# Side-chain replacements in a minibinder against an Rhs protein

The surface covered by the binder was a stretch of β-strands and connecting loops on the type IV secretion protein Rhs from Sphingomonas sp. 66-10. It offered a patch of alanine, valine and methionine, a group of aromatic rings, and scattered charges. The 73-residue minibinder met it with two strands and its first helix.

Target sequence: MNSAAWGSLPPSACTLQTPGTLGADRATKFAYDNADRLTKRTSAYGTADASDDATIAYTDNGLQQSATDANGNATIYAYDGFDRPLTTTYPGGSYEQFSYDQDDNLLTRRLRDGTSISYAYDMLNRVTTKTLPSGELAVSYGYDLLGHMTAATRSDGNNVSAAYDALGRQTSVTTAIGGTVSSQYDTAGRRTRLTWTDGFFVAYGYDAT

Starting binder sequence: GRITLRVSYRDDDGDWRTARMEFDPGELARVLEDLRQRAEFGEEVIIVAVLPAEDLAPLEAFAPADVELEPIS

All structures and outcomes described here were computed, and none was measured experimentally. Each variant was made from the running best and compared with it.

## Lysine in place of Arg6, isoleucine in place of Asp12, methionine in place of Phe41

The takeaway for these three replacements was that predicted binding deteriorated. In the starting binder, Arg6 on the first strand had no steady target contact, and the loop residue Asp12 only grazed the surface. Phe41, on the first helix, lay against target Met149, Ala151, Val160, Ser161 and Ala162.

The variant could not be placed on the target with confidence. Position 41 had the most packing to lose, but its effect could not be separated from the others.

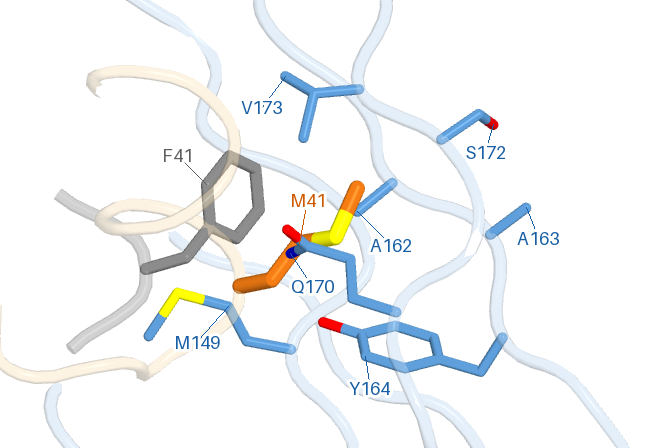
Methionine in place of Phe41, overlaid on the earlier pose near target Met149, Ala162 and Val173, with the old side chain gray, the new one orange and target residues blue. In every panel, a dashed line is a polar contact in that particular model; the text goes by what most predictions agree on, which may be fewer bonds.

## Glutamine in place of Arg17

With glutamine at this second-strand position, predicted affinity rose. Arg17 had hydrogen-bonded to the backbone of target Ala188, but it also rested against target Arg190, bringing two positive charges together. Gln17 kept the packing on Arg190, and the pose shifted. Relief of the repulsion probably outweighed the lost hydrogen bond. This variant became the running best.

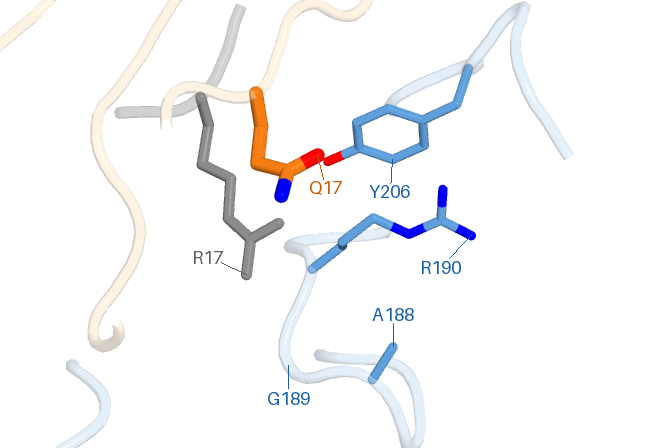
Glutamine in place of Arg17, beside target Ala188, Gly189 and Arg190.

## Alanine in place of Gln37

This first-helix replacement was predicted to improve binding. Gln37 had only brushed target Val160, Val173 and Thr175, whereas Ala37 settled against Val160. A methyl group plausibly suited this largely nonpolar spot better than a long amide, and alanine also favors helices. Ala37 was carried forward with Gln17.

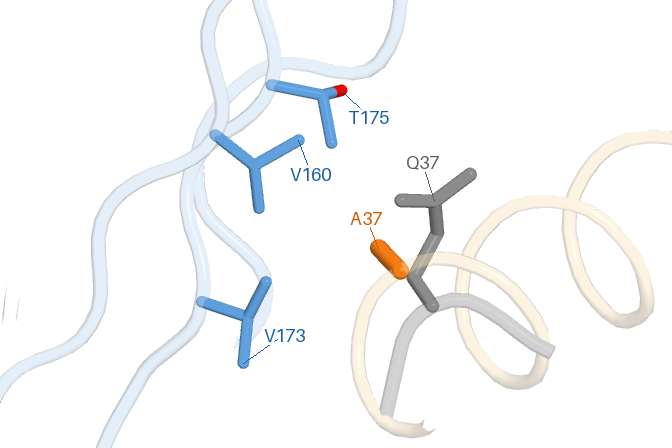
Alanine in place of Gln37, facing target Val160, Val173 and Thr175.

## Glycine in place of Asp12

As for glycine in this loop, it left computed affinity about where it was. Asp12 had skimmed target Gly168 and Arg169, and Gly12 made no lasting contact. The pose shifted and a salt bridge between binder Arg20 and target Asp207 was lost, with no evident net cost. The running best kept Asp12.

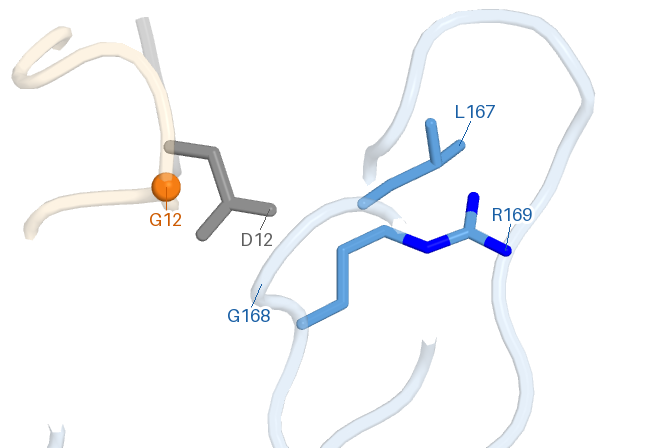
Glycine in place of Asp12, near target Leu167, Gly168 and Arg169.

## Leucine in place of Glu33

The upshot for leucine here was that modelled binding deteriorated sharply. Glu33, on the first helix, had made only slight contact with target Thr175, yet the variant had no reliable pose and was set aside. The contacts did not explain so large a loss.

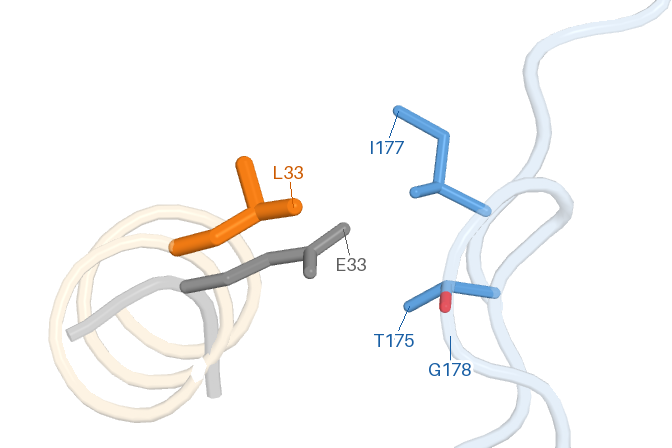
Leucine in place of Glu33, near target Thr175, Ile177 and Gly178.

## Aspartate in place of Arg30, tyrosine in place of Phe41, glutamine in place of Glu43

Relative to the running best, these replacements greatly lowered predicted affinity. Binder Arg30, on the first helix, had lain on target Trp196 and Phe200 while pairing with Asp198. Binder Glu43, in the loop after that helix, had paired with target Arg191.

No trustworthy pose emerged, and the variant was dropped. It removed the charges needed for both salt bridges and added a hydroxyl to a ring that had occupied a nonpolar patch, any of which could have hurt.

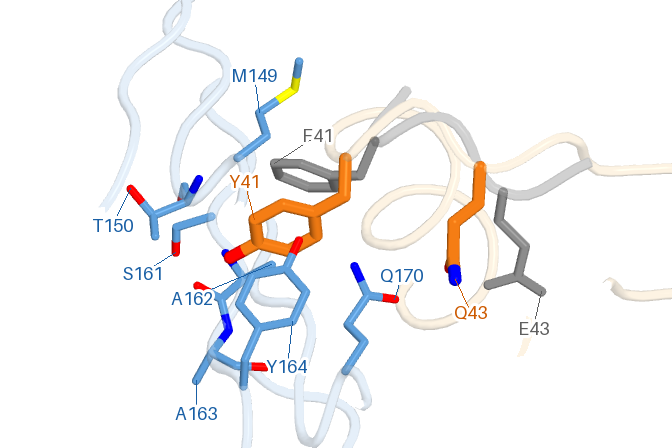
Tyrosine in place of Phe41 and glutamine in place of Glu43, overlaid on the earlier pose near target Met149, Ala162 and Gln170.

## Alanine in place of Glu40

Alanine at this first-helix position was predicted to impair binding. Glu40 had formed a salt bridge with target Lys130. In a shifted pose, Ala40 merely grazed target Tyr141 and Met149, apparently a poor exchange for the charge pair. Glu40 stayed.

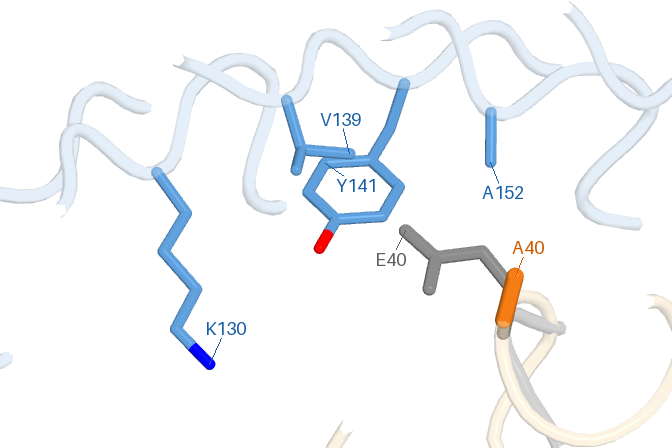
Alanine in place of Glu40, with target Lys130, Val139 and Tyr141.

## Serine in place of Glu40

As for serine at the same site, it weakened computed affinity and was not kept. The pose again moved, the bridge to target Lys130 was lost, and Ser40 scarcely reached target Met149. A short polar group seemed no substitute for glutamate.

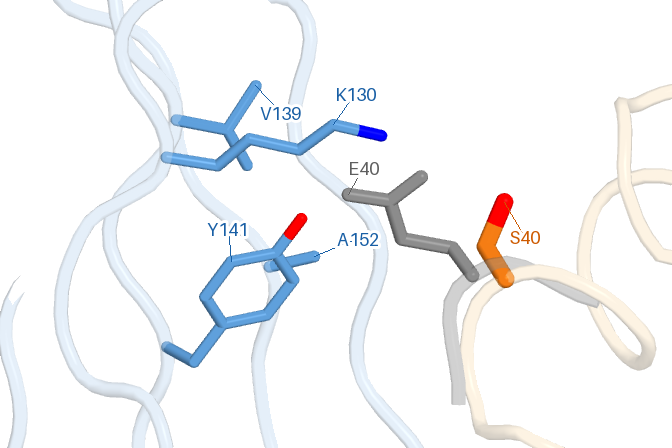
Serine in place of Glu40, with target Lys130, Tyr141 and Ala152.

## Aspartate in place of Glu40

The takeaway for aspartate was that predicted binding deteriorated. Asp40 kept the bridge to target Lys130, added one to Arg154 and made a backbone hydrogen bond with Tyr141, so the contacts alone did not account for the result. All three substitutes were shorter than glutamate, which suggested that reach mattered and that charge was not enough. Glu40 was retained.

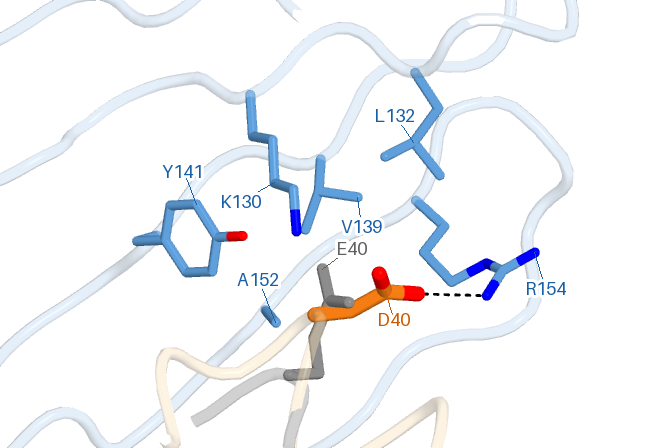
Aspartate in place of Glu40, among target Lys130, Tyr141 and Arg154.

## Glutamine in place of Arg30

With this single replacement, modelled affinity fell far below that of the running best. No dependable pose was found, and Arg30 stayed. Arginine had both covered target Trp196 and Phe200 and offered a positive charge to Asp198, a combination that the shorter, neutral glutamine presumably could not supply. Losing Arg30 might therefore have been enough to undermine the earlier variant carrying Asp30.

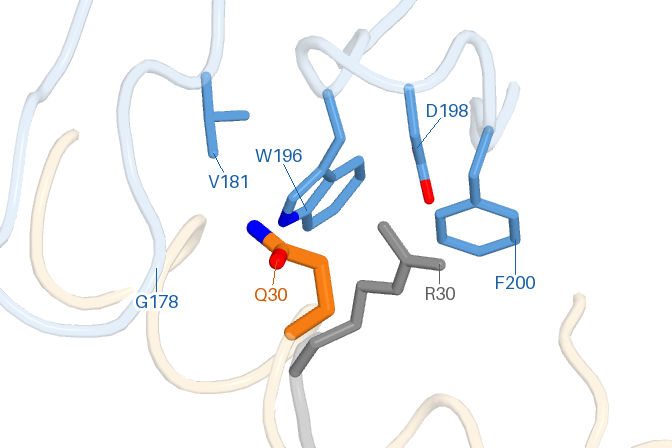
Glutamine in place of Arg30, overlaid on the earlier pose beside target Trp196, Asp198 and Phe200.

## Leucine in place of Phe41

Leucine here was predicted to improve binding. It kept the ring's contacts with target Met149, Ala151 and Val160, gave up Thr150, Ser161 and Ala162, and picked up Val173. Elsewhere, binder Arg38 gained packing against target Leu194, and binder Glu40 against target Val139.

The compact, branched side chain may have let the helix seat more comfortably. Methionine and tyrosine had been tried only alongside other replacements, so they gave no clean comparison. Leu41 joined the running best.

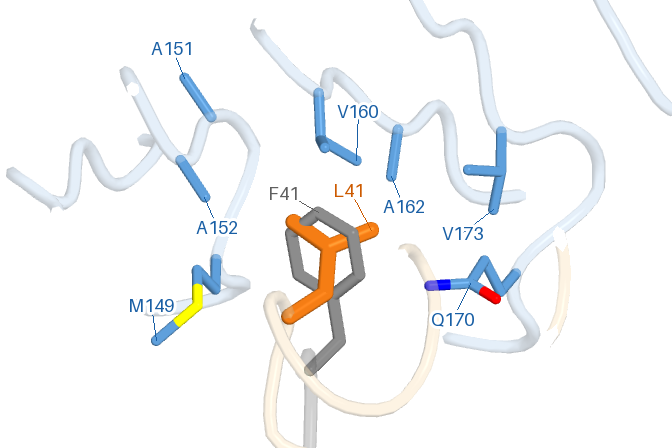
Leucine in place of Phe41, among target Met149, Ala151, Val160 and Val173.

## Leucine in place of Ala19, glutamine in place of Arg20, lysine in place of Arg36

As for this combination, it severely weakened computed affinity. On the binder's second strand, Ala19 had nestled against target Tyr204 and Tyr206, and Arg20 had made a backbone-to-backbone hydrogen bond with target Gly205. Binder Arg36, on the first helix, had only glancing contacts.

The variant could not be positioned reliably and was discarded. Leucine might have crowded the tyrosines and disturbed the neighboring backbone bond, but no variant tested it alone.

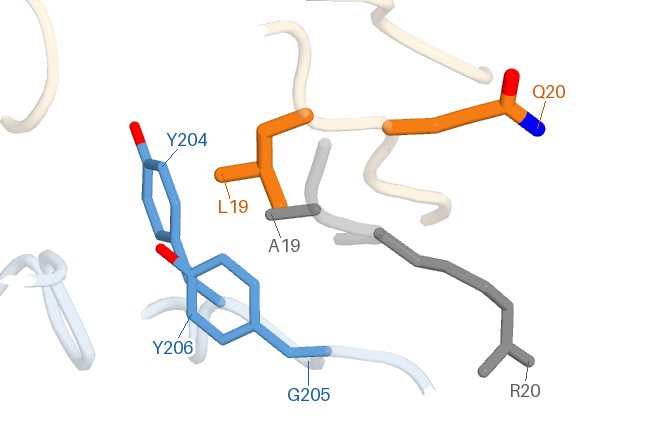
Leucine in place of Ala19 and glutamine in place of Arg20, overlaid on the earlier pose along target Tyr204, Gly205 and Tyr206.

## Glutamate in place of Tyr9, alanine in place of Asp12, histidine in place of Asp34

The upshot for these three was that predicted binding improved. On the first strand, Tyr9 had hydrogen-bonded to target Tyr206 and the backbone of Arg191. Glu9 instead formed a salt bridge with Arg191 and a hydrogen bond with target Tyr204, while keeping the packing on that ring. Ala12 only brushed target Ala188 and Gly189. On the first helix, Asp34 had lain against target Val181 and Trp196, whereas His34 met Val173, Val181 and Leu194.

The pose shifted. Binder Val31 reached target Trp196, and binder Glu33 packed against and hydrogen-bonded to target Thr175. Binder Arg38 lost its hydrogen bonds to target Gln170 and Ser183 and its contact with Leu194. The new charge pair and the removal of a carboxylate from nonpolar surroundings were both plausible benefits, though neither was isolated. All three replacements were carried forward.

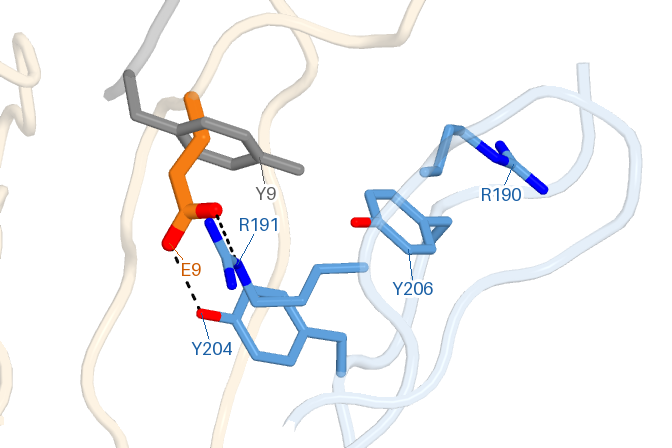
Glutamate in place of Tyr9, beside target Arg191, Tyr204 and Tyr206.

## Proline in place of Ala57

Relative to the running best, proline in the second helix neither clearly raised nor lowered modelled affinity. The pose moved, but neither residue engaged the target steadily, and Ala57 stayed.

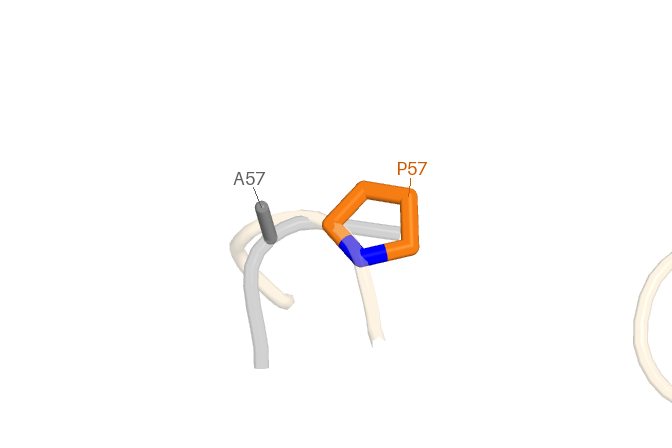
Proline in place of Ala57, with no target residue near enough to be drawn.

## Valine in place of Ile3

This first-strand replacement was predicted to make little difference to binding. Both side chains were β-branched and nonpolar, and neither had a persistent target contact. The pose shifted, and the replacement was not kept.

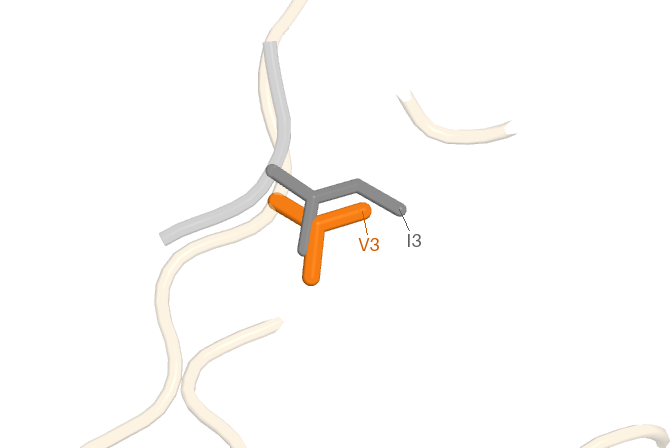
Valine in place of Ile3, with no target residue close enough to show.

## The final design

The overall best carried Glu9, Ala12, Gln17, His34, Ala37 and Leu41. Its interface was modelled with confidence, and its predicted binding was far better than that of the starting design.

Final binder sequence: GRITLRVSERDADGDWQTARMEFDPGELARVLEHLRARAELGEEVIIVAVLPAEDLAPLEAFAPADVELEPIS

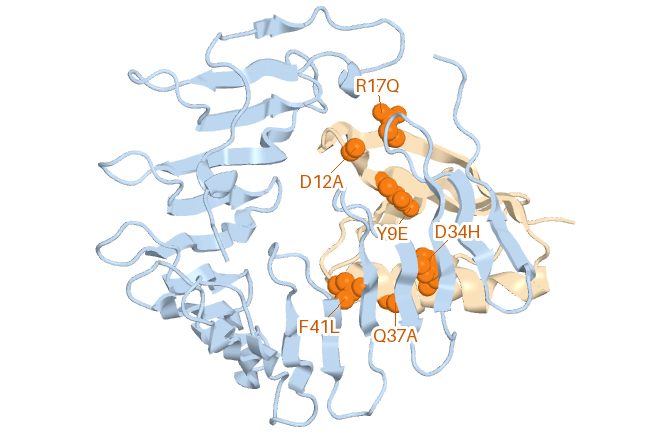
The whole final complex, with the target pale blue, the binder pale orange and side chains that differ from the start as orange spheres.

## What this target wants from a binder

Along the binder's first helix, the predictions favored compact nonpolar side chains over the target's Met149, Val160 and Val173 patch: alanine at 37 and leucine at 41. They also favored two long charged residues. Arg30 spanned target Trp196, Phe200 and Asp198, while Glu40 paired with target Lys130 earlier and Arg154 in the final model.

Near target Arg190 and Arg191, they favored neutral glutamine at binder position 17 and accommodated acids at 9 and 43, although Glu9, like His34, was supported only as part of a group. On the second strand, Ala19, Met21 and Phe23 covered target Phe200, Val202, Tyr204 and Tyr206 in both the starting and final designs, beside the backbone bond from binder position 20.

The predictions argued against removing Arg30, shortening Glu40, putting leucine at 33 or setting a positive charge against target Arg190, and more tentatively against bulk at 19. Single replacements at 3, 12 and 57, with little or no target contact, offered no predicted gain.